# Designing an antibody Fv against a Toprim domain-containing protein

The target is a Toprim domain-containing protein from a Candidatus Woesearchaeota archaeon.

Target sequence: MEIEQLINNYKDFLVIVEGQKDCQCLQHLGFTHILILNKPLFAVVEEVVAQQPQKVVLLTDLDTAGKKLYRYLYKHLTRHGIPVDDTLRHFLFKETPVRQIEGLCSYLGLHKL

Starting Fv, with each chain numbered sequentially: VH: EVQLVQSGAEVKKPGASVKVSCKASGYIFDEHDMYWVRQAPGQGLEWIGEIETDDGKTNFNEKFKSRATLTVDTSTSTAYLELSSLRSEDTAVYYCAREHPWAYWGQGTLVTVSS VL: DIQMTQSPSSLSASVGDRVTITCKASQNIYRSLAWFQQKPGKAPKGLIYSADRLQSGVPSRFSGSGSGTDFTLTISSLQPEDFATYYCQQIFDTPYTFGQGTKVEIK

The predicted pose of the binder on its target:
């Protein structure tokens, strides 16, 4: 599956990212429902559970810190019945050198963010 | 696709140890914890314990705590269960499963303990 | 340890029947309950997590309900492939105990 088609499949779902630069990149790619991790993780989980989204796409960075954030969010969101989709994140890990979500736009040739 | 592939059947004598492997693929191994379950012939499911795949922390059912060891090798995406001081009542199929969302199970490993 | 009690231990039903299996916890486990299907010689298969959330690829005839201590798995129209043993498991606190199982047989 091409990365552009995969991105298109997910851009209308709720997406969780670490910071503002990640959010800016995803906005350029057409994502419309982006939540930035700017408060304690338990409060993020509570907010997402209250929204009752159809699913959540987790796009934390693929470094040590981002993996710890992913573990927490995946565990607690699924425990509270919120489906989590990690297909895009796993694709990035397996098929690309991208490890920081903000770098995805450079990888795709989006030079002016 | 998520897959958990376990090592083959084992036959052991009482007092021996067994080490069952569980190789994961289709996901980022150190982002999901692993737990182990056994099922004696004709019996129900019994939770053995769990391991955090990122730092190796474990929790055990007290029944197994003195004899069970859970480990991981992140370089090979493999989890291990070692059970020591085997008895005939340890004869069972041993399963690994990914803790979240509790849908992905290994195929099982039959361990037979007989003299 | 949290004890999980399933009812009934076994049942017989015909294709097309509505089947209901209950699971009771010895203490409040909120919604921290999963349901599994196991066919002879096979690993358990996840059906439902968080009491009422259907796993991907599980047919919509399966549903779960309940919270607190009382939980129900329902098969709205039993199919031939649904004969199996069903287990609940609490995932609230260690050890994560299972119910004793419910064997569903076709008449």
């Amino acid at each position: 599956m091409e990365i552009e088609q995969l991105i298109n499949n997910y851009k209308d779902f709720l997406v969780i990212v670490e910071g503002q630069k990640d959010c800016q990149c995803l906005q350029h790619l057409g994502f419309t429902h982006i939540l930035i991790l700017n408060k304690p993780l338990f409060a993020v989980v509570e907010e997402v559970v209250a929204q009752q989204p159809q699913k959540v796409v987790l796009l934390t960075d693929l470094d040590t810190a981002g993996k710890k954030l992913y573990r927490y969010l995946y565990k607690h969101l699924t425990r509270h019945g919120i489906p989590v989709d990690d297909t895009l994140r796993h694709f990035l890990f397996k098929e690309t050198p991208v490890r920081q979500i903000e770098g995805l736009c450079s990888y795709l040739g989006l030079h002016k963010l | 696709e998520v897959q958990l592939v376990q090592s083959g059947a084992e036959v052991k004598k009482p007092g021996a140890s067994v080490k069952v492997s569980c190789k994961a693929s289709g996901y980022i191994f150190d982002e999901h914890d692993m737990y182990w379950v056994r099922q004696a012939p004709g019996q129900g499911l019994e939770w053995i314990g769990e391991i955090e795949t990122d730092d190796g922390k474990t929790n055990f059912n007290e029944k197994f705590k003195s004899r069970a060891t859970l480990t991981v090798d992140t370089s090979t995406s493999t989890a291990y269960l070692e059970l020591s001081s085997l008895r005939s009542e340890d004869t069972a199929v041993y399963y690994c499963a990914r803790e979240h969302p509790w849908a992905y199970w290994g195929q099982g490993t039959l361990v037979t303990v007989s003299s | 340890d949290i004890q999980m009690t399933q009812s009934p231990s076994s049942l017989s039903a015909s294709v097309g029947d509505r089947v209901t299996i209950t699971c009771k916890a010895s203490q409040n486990i909120y919604r921290s309950l999963a349901w599994f299907q196991q066919k002879p010689g096979k690993a358990p298969k996840g059906l439902i997590y968080s009491a009422d959330r259907l796993q991907s690829g599980v047919p919509s005839r399966f549903s779960g309900s309940g919270s607190g201590t009382d939980f129900t798995l329902t098969i709205s129209s039993l199919q031939p492939e649904d004969f199996a043993t069903y287990y609940c498991q609490q995932i609230f606190d260690t050890p994560y105990t299972f119910g004793q199982g419910t064997k569903v047989e076709i008449k």

All structures and binding effects described here come from computation rather than experiment.

## CDR-H3 and the surrounding loops

Q: What follows from changing heavy-chain H to G at position 100, in CDR-H3?

A: The result is a predicted gain. The histidine rests against target Y74 and K75, whereas glycine only grazes Y74. Meanwhile, heavy-chain H32 gains a hydrogen bond to target Y70, and heavy-chain D33 a salt bridge to target K75. Removing the ring may let CDR-H1 settle against this helix. G100 enters the running best.

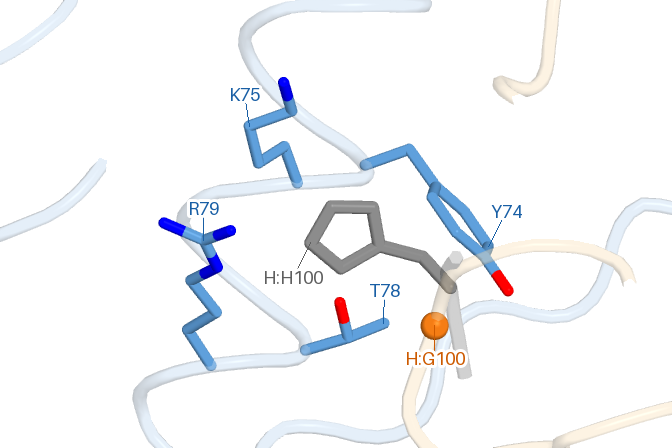
Heavy-chain H to G at position 100 near target Y74, K75, T78 and R79, with the old side chain gray, the new one orange and target residues blue. Only one of the repeated predictions is pictured each time, with dashes for its possible hydrogen bonds; a bond that most other predictions lack is treated as absent in the text.

Q: How does light-chain R to F at position 53, in CDR-L2, fare?

A: It brings a predicted loss. The arginine lies against target G81 and hydrogen-bonds to its backbone and to target Q52. Phenylalanine cannot donate such bonds, which may be the cause, though the variant's placement is too uncertain to tell. R53 stays.

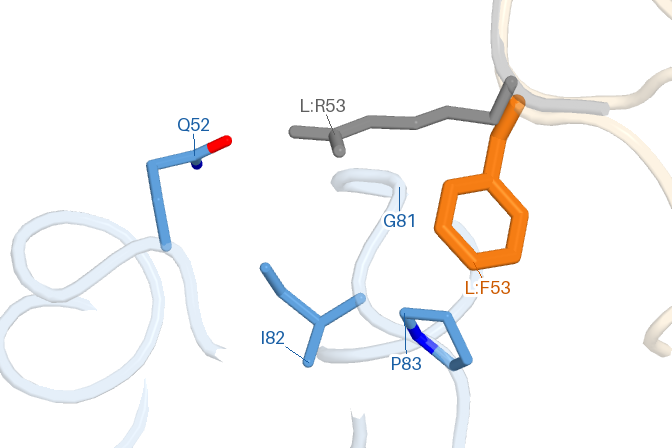
Light-chain R to F at position 53, overlaid on the earlier pose, with target Q52, G81, I82 and P83.

Q: What is the effect of heavy-chain D to Y at position 54, in CDR-H2?

A: Predicted binding is about the same. The aspartate touches target R71 and forms a salt bridge with it, while tyrosine leans on target K68 and R71. Contact between the ring and these long side chains plausibly offsets the missing charge pair. The running best keeps D54.

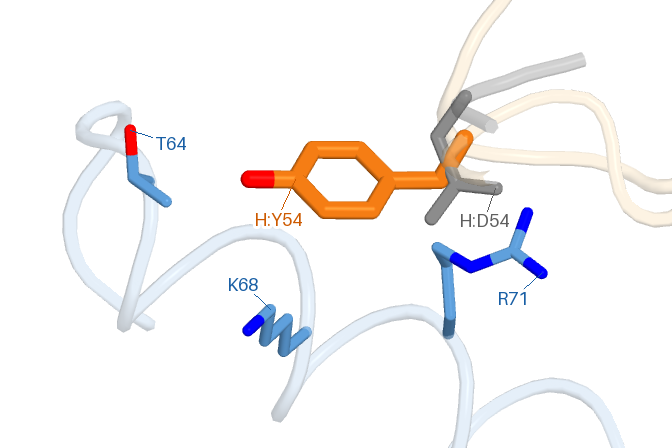
Heavy-chain D to Y at position 54, with target T64, K68 and R71.

Q: What happens with light-chain F to R at position 92, in CDR-L3?

A: This step gives a predicted gain. Neither residue keeps a steady contact with the target here, so the contacts do not explain it. R92 is carried forward.

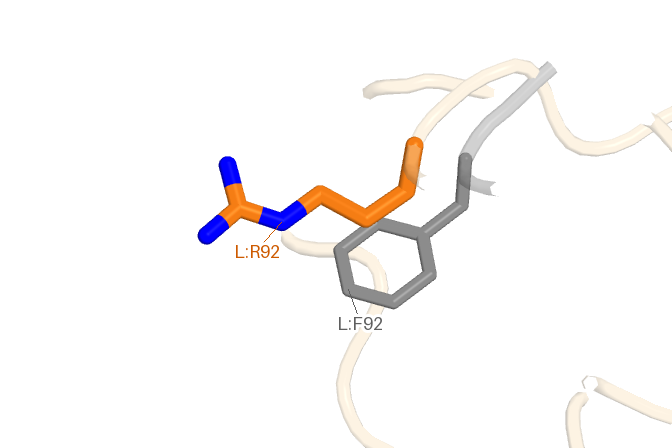
Light-chain F to R at position 92, with no target residue near enough to draw.

## CDR-H1 and the target's helices

Q: What comes of combining heavy-chain I to D at position 28 and E to F at position 31, both in CDR-H1, with light-chain D to S at position 52, in CDR-L2?

A: Together they produce a large predicted loss. In the running best, heavy-chain I28 sits against target H90 and F93, and heavy-chain E31 lies along target K67 and Y70 while pairing with target R89. Light-chain D52 has no lasting contact. The variant cannot be placed reliably, and this step cannot apportion the blame. All three mutations are dropped.

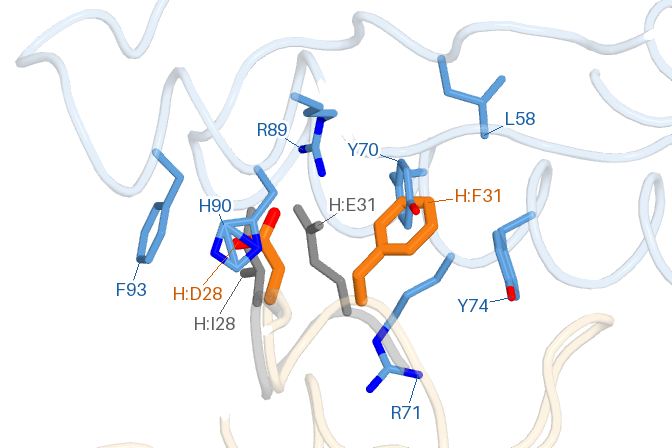
Heavy-chain I to D at position 28 and E to F at position 31, overlaid on the earlier pose, with target L58, Y70, R71, Y74, R89, H90 and F93.

Q: How does heavy-chain E to L at position 31 do by itself?

A: A predicted loss follows. Leucine preserves the contact with target K67 and Y70 but cannot form the salt bridge to R89. In this setting, nothing appears to make up for that charge pair, and E31 remains.

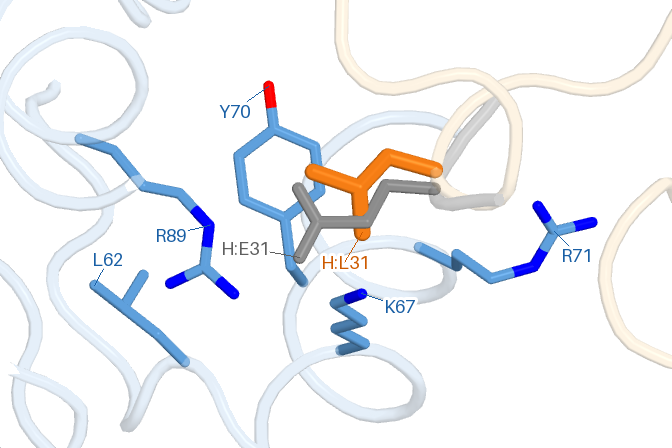
Heavy-chain E to L at position 31, with target L62, K67, Y70, R71 and R89.

Q: What about heavy-chain E to M at position 31?

A: The predicted loss is large. Methionine is also unable to pair with target R89, but with no dependable model of the complex, its larger cost relative to leucine is unexplained. The running best is unchanged.

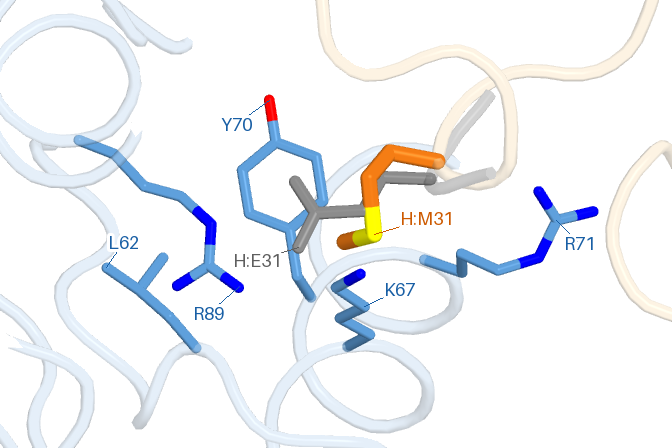
Heavy-chain E to M at position 31, with target L62, K67, Y70, R71 and R89.

Q: Next door in CDR-H1, what does heavy-chain H to Y at position 32 do?

A: It yields a predicted gain. Like histidine, tyrosine nestles against target Y70 and Y74 and hydrogen-bonds to Y70. It also reaches target D86 with a new hydrogen bond. The longer side chain and its hydroxyl seem to suit an aromatic patch with an acid at its edge. Y32 joins the running best.

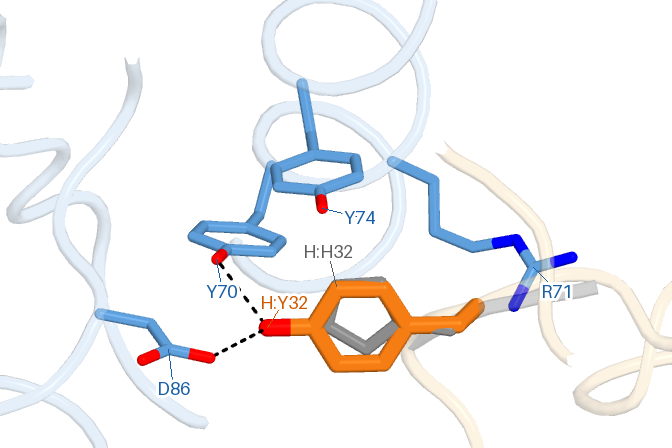
Heavy-chain H to Y at position 32, with target Y70, R71, Y74 and D86.

Q: What happens on taking heavy-chain Y to W at position 32?

A: A large predicted loss results. Tryptophan is bulkier and lacks the hydroxyl, so it may neither fit beside target Y70 and Y74 nor bond to D86. This is an inference, since no trustworthy binding arrangement emerges. Y32 is retained.

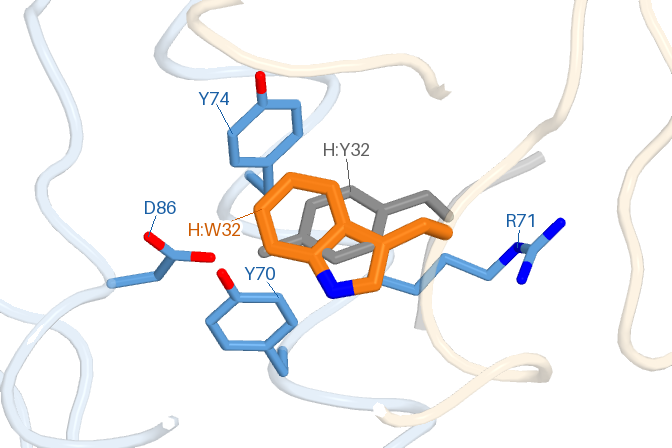
Heavy-chain Y to W at position 32, with target Y70, R71, Y74 and D86.

Q: How does heavy-chain I to D at position 28 fare alone?

A: It causes a large predicted loss. Aspartate still touches target F93 and pairs with K67, but leaves H90. New interactions appear, including salt bridges from heavy-chain E52 to target K75 and from heavy-chain R98 to target D86. However, R98 loses its hydrogen bond to target Y74, and light-chain Y49 and R53 each give up an interaction with target G81.

A nonpolar side chain probably suits F93 better, and extra salt bridges evidently do not guarantee a better design. I28 stays.

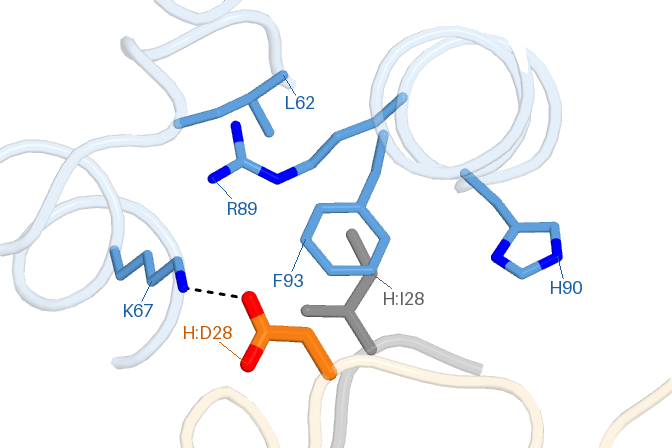
Heavy-chain I to D at position 28, with target L62, K67, R89, H90 and F93.

Q: With heavy-chain Y32 in place, what does heavy-chain E to L at position 31 do?

A: Here the predicted loss is large. The binder shifts, and leucine meets target Y70 and H90, giving up glutamate's contact with K67 and its salt bridge to R89. Heavy-chain E50 gains a salt bridge to target K75, but heavy-chain R98 loses its bond to target Y74 and light-chain R53 lets go of target G81. The glutamate may help hold this version of the binder in register, and it is kept.

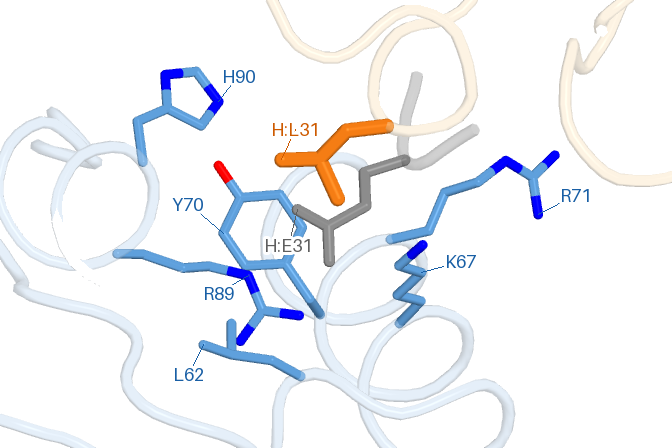
Heavy-chain E to L at position 31, with target L62, K67, Y70, R71, R89 and H90.

## Where the heavy and light chains meet

Q: What is the outcome of heavy-chain W to E at position 102, in CDR-H3?

A: The outcome is a large predicted loss. The tryptophan only brushes target R79, and the variant has no reliable placement, so target contacts explain little. This part of CDR-H3 often lies against the light chain, where replacing a large ring with a charge could unsettle the Fv itself. W102 is kept.

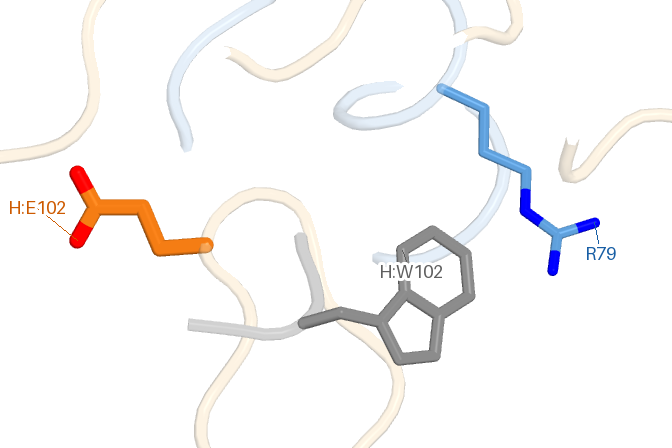
Heavy-chain W to E at position 102, overlaid on the earlier pose, with target R79.

Q: What happens when heavy-chain E to L at position 31 accompanies two light-chain CDR-L3 mutations, I to Y at position 91 and Y to F at position 96?

A: The combination delivers a predicted gain. Heavy-chain L31 lacks the salt bridge to target R89 but stays against K67 and Y70, and its backbone hydrogen-bonds to R71. Light-chain Y91 rests on target T78, where isoleucine only skimmed R79. Light-chain F96 lies against target R79 in place of tyrosine's hydrogen bond to it.

Elsewhere in the heavy chain, E50 pairs with target R79, E52 pairs with target K75, and E99 meets target Y74. Heavy-chain I28 leaves target H90, D54 loses a salt bridge to target K68, and R98 loses its bond to target Y74.

Since L31 alone is a predicted loss, the light-chain mutations probably compensate for it or change the setting it sits in, though neither is tested separately. All three enter the running best.

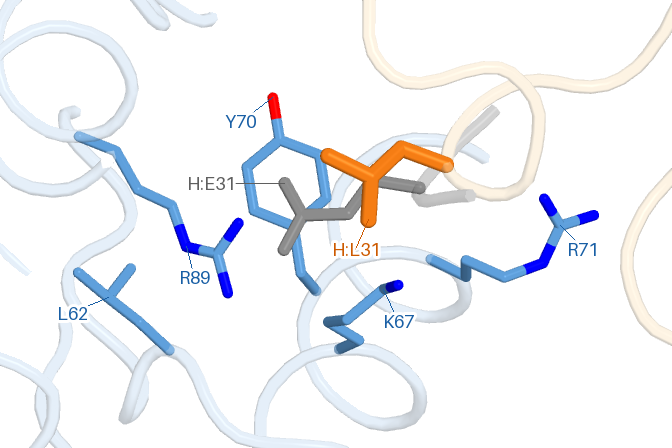
Heavy-chain E to L at position 31, with target L62, K67, Y70, R71 and R89.

Q: What does heavy-chain P to S at position 101, in CDR-H3, bring?

A: It brings a predicted gain. Both residues make only glancing contact with target Y74. The backbone of heavy-chain G100 loses a hydrogen bond to that tyrosine, while light-chain R53 is no longer close to the like-charged target K55. Less repulsion or a freer loop might help, but the contacts do not settle the cause. S101 is adopted.

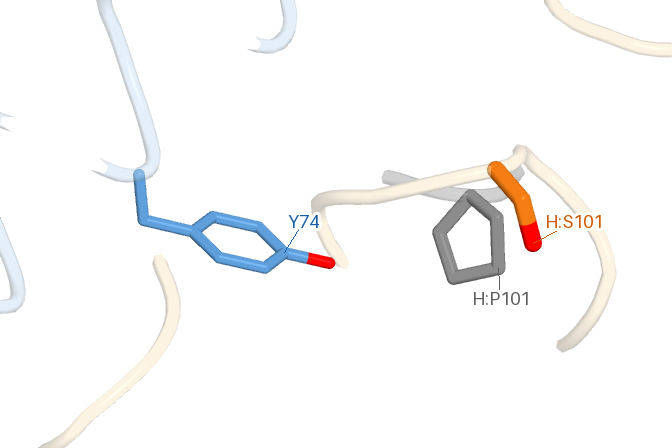
Heavy-chain P to S at position 101, with target Y74.

## The basic helix and the loop after it

Q: How does heavy-chain E to D at position 52, in CDR-H2, compare?

A: There is essentially no predicted change. The shorter acid pairs with target R71 instead of K75, while heavy-chain D54 exchanges target R71 for K67 and K68. This helix seems to offer enough positive charges for the acids to swap partners at little cost. E52 remains.

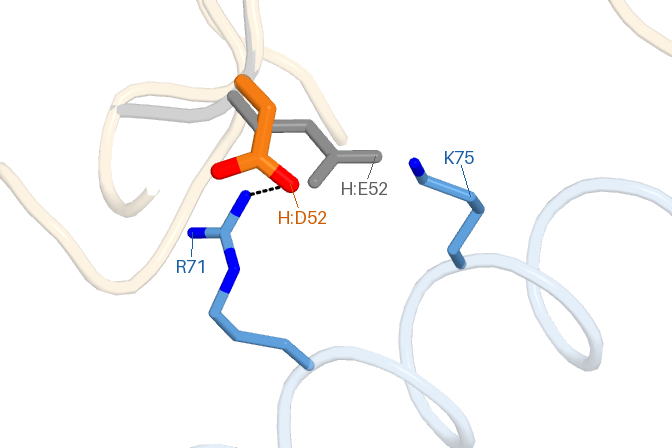
Heavy-chain E to D at position 52, with target R71 and K75.

Q: What results from heavy-chain D to Q at position 30 (CDR-H1), together with light-chain R to K at position 31 (CDR-L1) and S to G at position 50 (CDR-L2)?

A: The set incurs a large predicted loss. Heavy-chain Q30 keeps the backbone bond to target R71 but loses the salt bridge to K67, and heavy-chain T53 loses its own bond to R71. Light-chain G50 gives up serine's hydrogen bond to the backbone of target G81 and its contact with P83. Light-chain K31, like arginine, only grazes target Q52, H80 and G81. Lost polar contacts on both chains are a likely cause, though no mutation is isolated. None is kept.

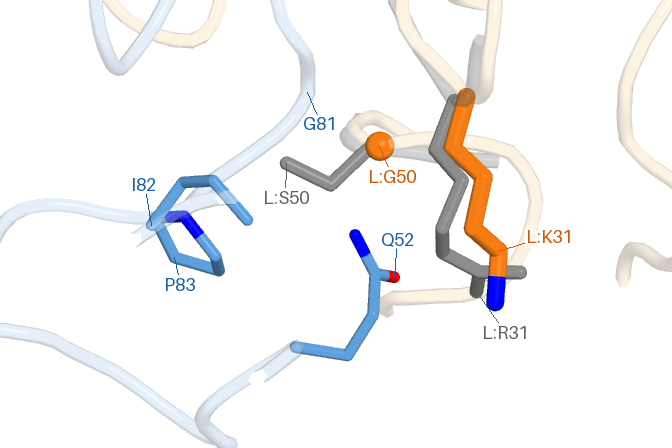
Light-chain R to K at position 31 and S to G at position 50, with target Q52, G81, I82 and P83.

Q: What follows from heavy-chain D to W at position 33 (CDR-H1), with light-chain Y to E at position 30 and S to L at position 32 (both CDR-L1)?

A: This step shows a large predicted loss. Heavy-chain W33 touches target K75 but forfeits the salt bridges to R71 and K75. Light-chain E30 scarcely reaches target H80, on which tyrosine rests. Light-chain L32 contacts target R79 and H80 without serine's hydrogen bonds to the backbone from T78 to G81. Heavy-chain L31 and T53 also lose their bonds to target R71, and heavy-chain E52 its pairing with K75.

Bulk seems a poor substitute for these polar interactions, although the individual costs are unknown. The running best stands.

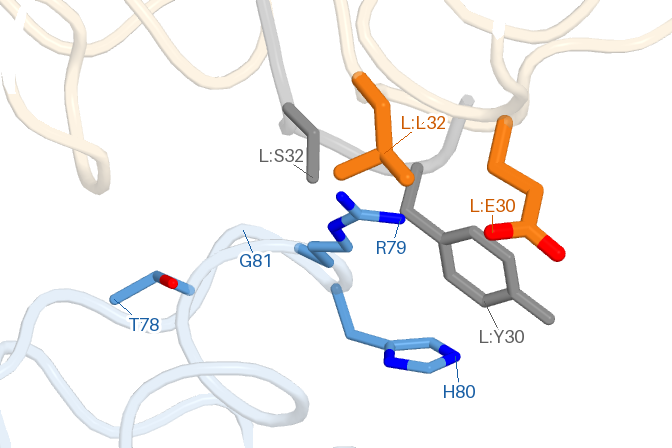
Light-chain Y to E at position 30 and S to L at position 32, with target T78, R79, H80 and G81.

## What the target wants from a binder

The best design overall carries heavy-chain L31, Y32, G100 and S101 with light-chain Y91, R92 and F96. It shows a large predicted gain over the start, and its interface is modelled with confidence.

Final sequence: VH: EVQLVQSGAEVKKPGASVKVSCKASGYIFDLYDMYWVRQAPGQGLEWIGEIETDDGKTNFNEKFKSRATLTVDTSTSTAYLELSSLRSEDTAVYYCAREGSWAYWGQGTLVTVSS VL: DIQMTQSPSSLSASVGDRVTITCKASQNIYRSLAWFQQKPGKAPKGLIYSADRLQSGVPSRFSGSGSGTDFTLTISSLQPEDFATYYCQQYRDTPFTFGQGTKVEIK

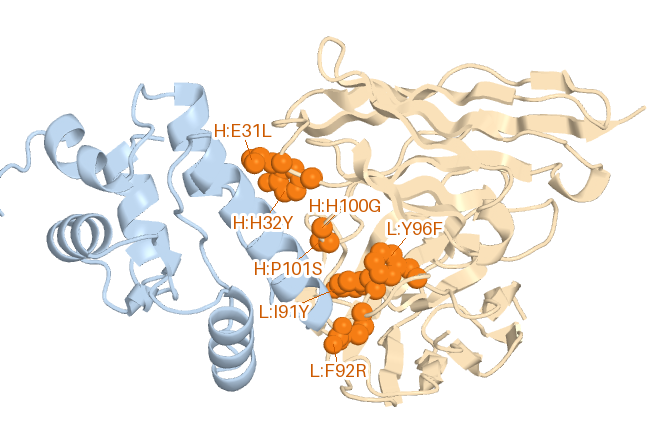
The whole final complex, with the target pale blue, the binder pale orange and side chains that differ from the start as orange spheres.

The predictions favor acids facing the target's basic helix: heavy-chain D30 for K67, D33 for R71 and K75, E50 for R79, E52 for K75 and D54 for R71. There is some latitude, since aspartate at 52 or tyrosine at 54 does about as well.

Beside target Y70, Y74 and D86, they favor tyrosine at heavy-chain 32, with glycine at 100 and serine at 101. Nonpolar heavy-chain I28 suits target F93. Heavy-chain 31 depends on context, with leucine succeeding only alongside light-chain Y91 and F96, which meet target T78 and R79.

At the end of the helix and the loop beyond, the modelled interface relies on light-chain hydrogen-bond donors: S32 and S50 for the target backbone around G81, R53 for the backbone of Q54, and R92, which in the final design bonds to H80 and the backbone of R79. Light-chain Y30 adds a ring against target H80.

The predictions argue against an acid at heavy-chain 28 or 102, methionine at heavy-chain 31, tryptophan at heavy-chain 32 and phenylalanine at light-chain 53. They also disfavor combinations that remove the heavy-chain acids at 30 or 33 along with the light-chain serines that hold the target's backbone.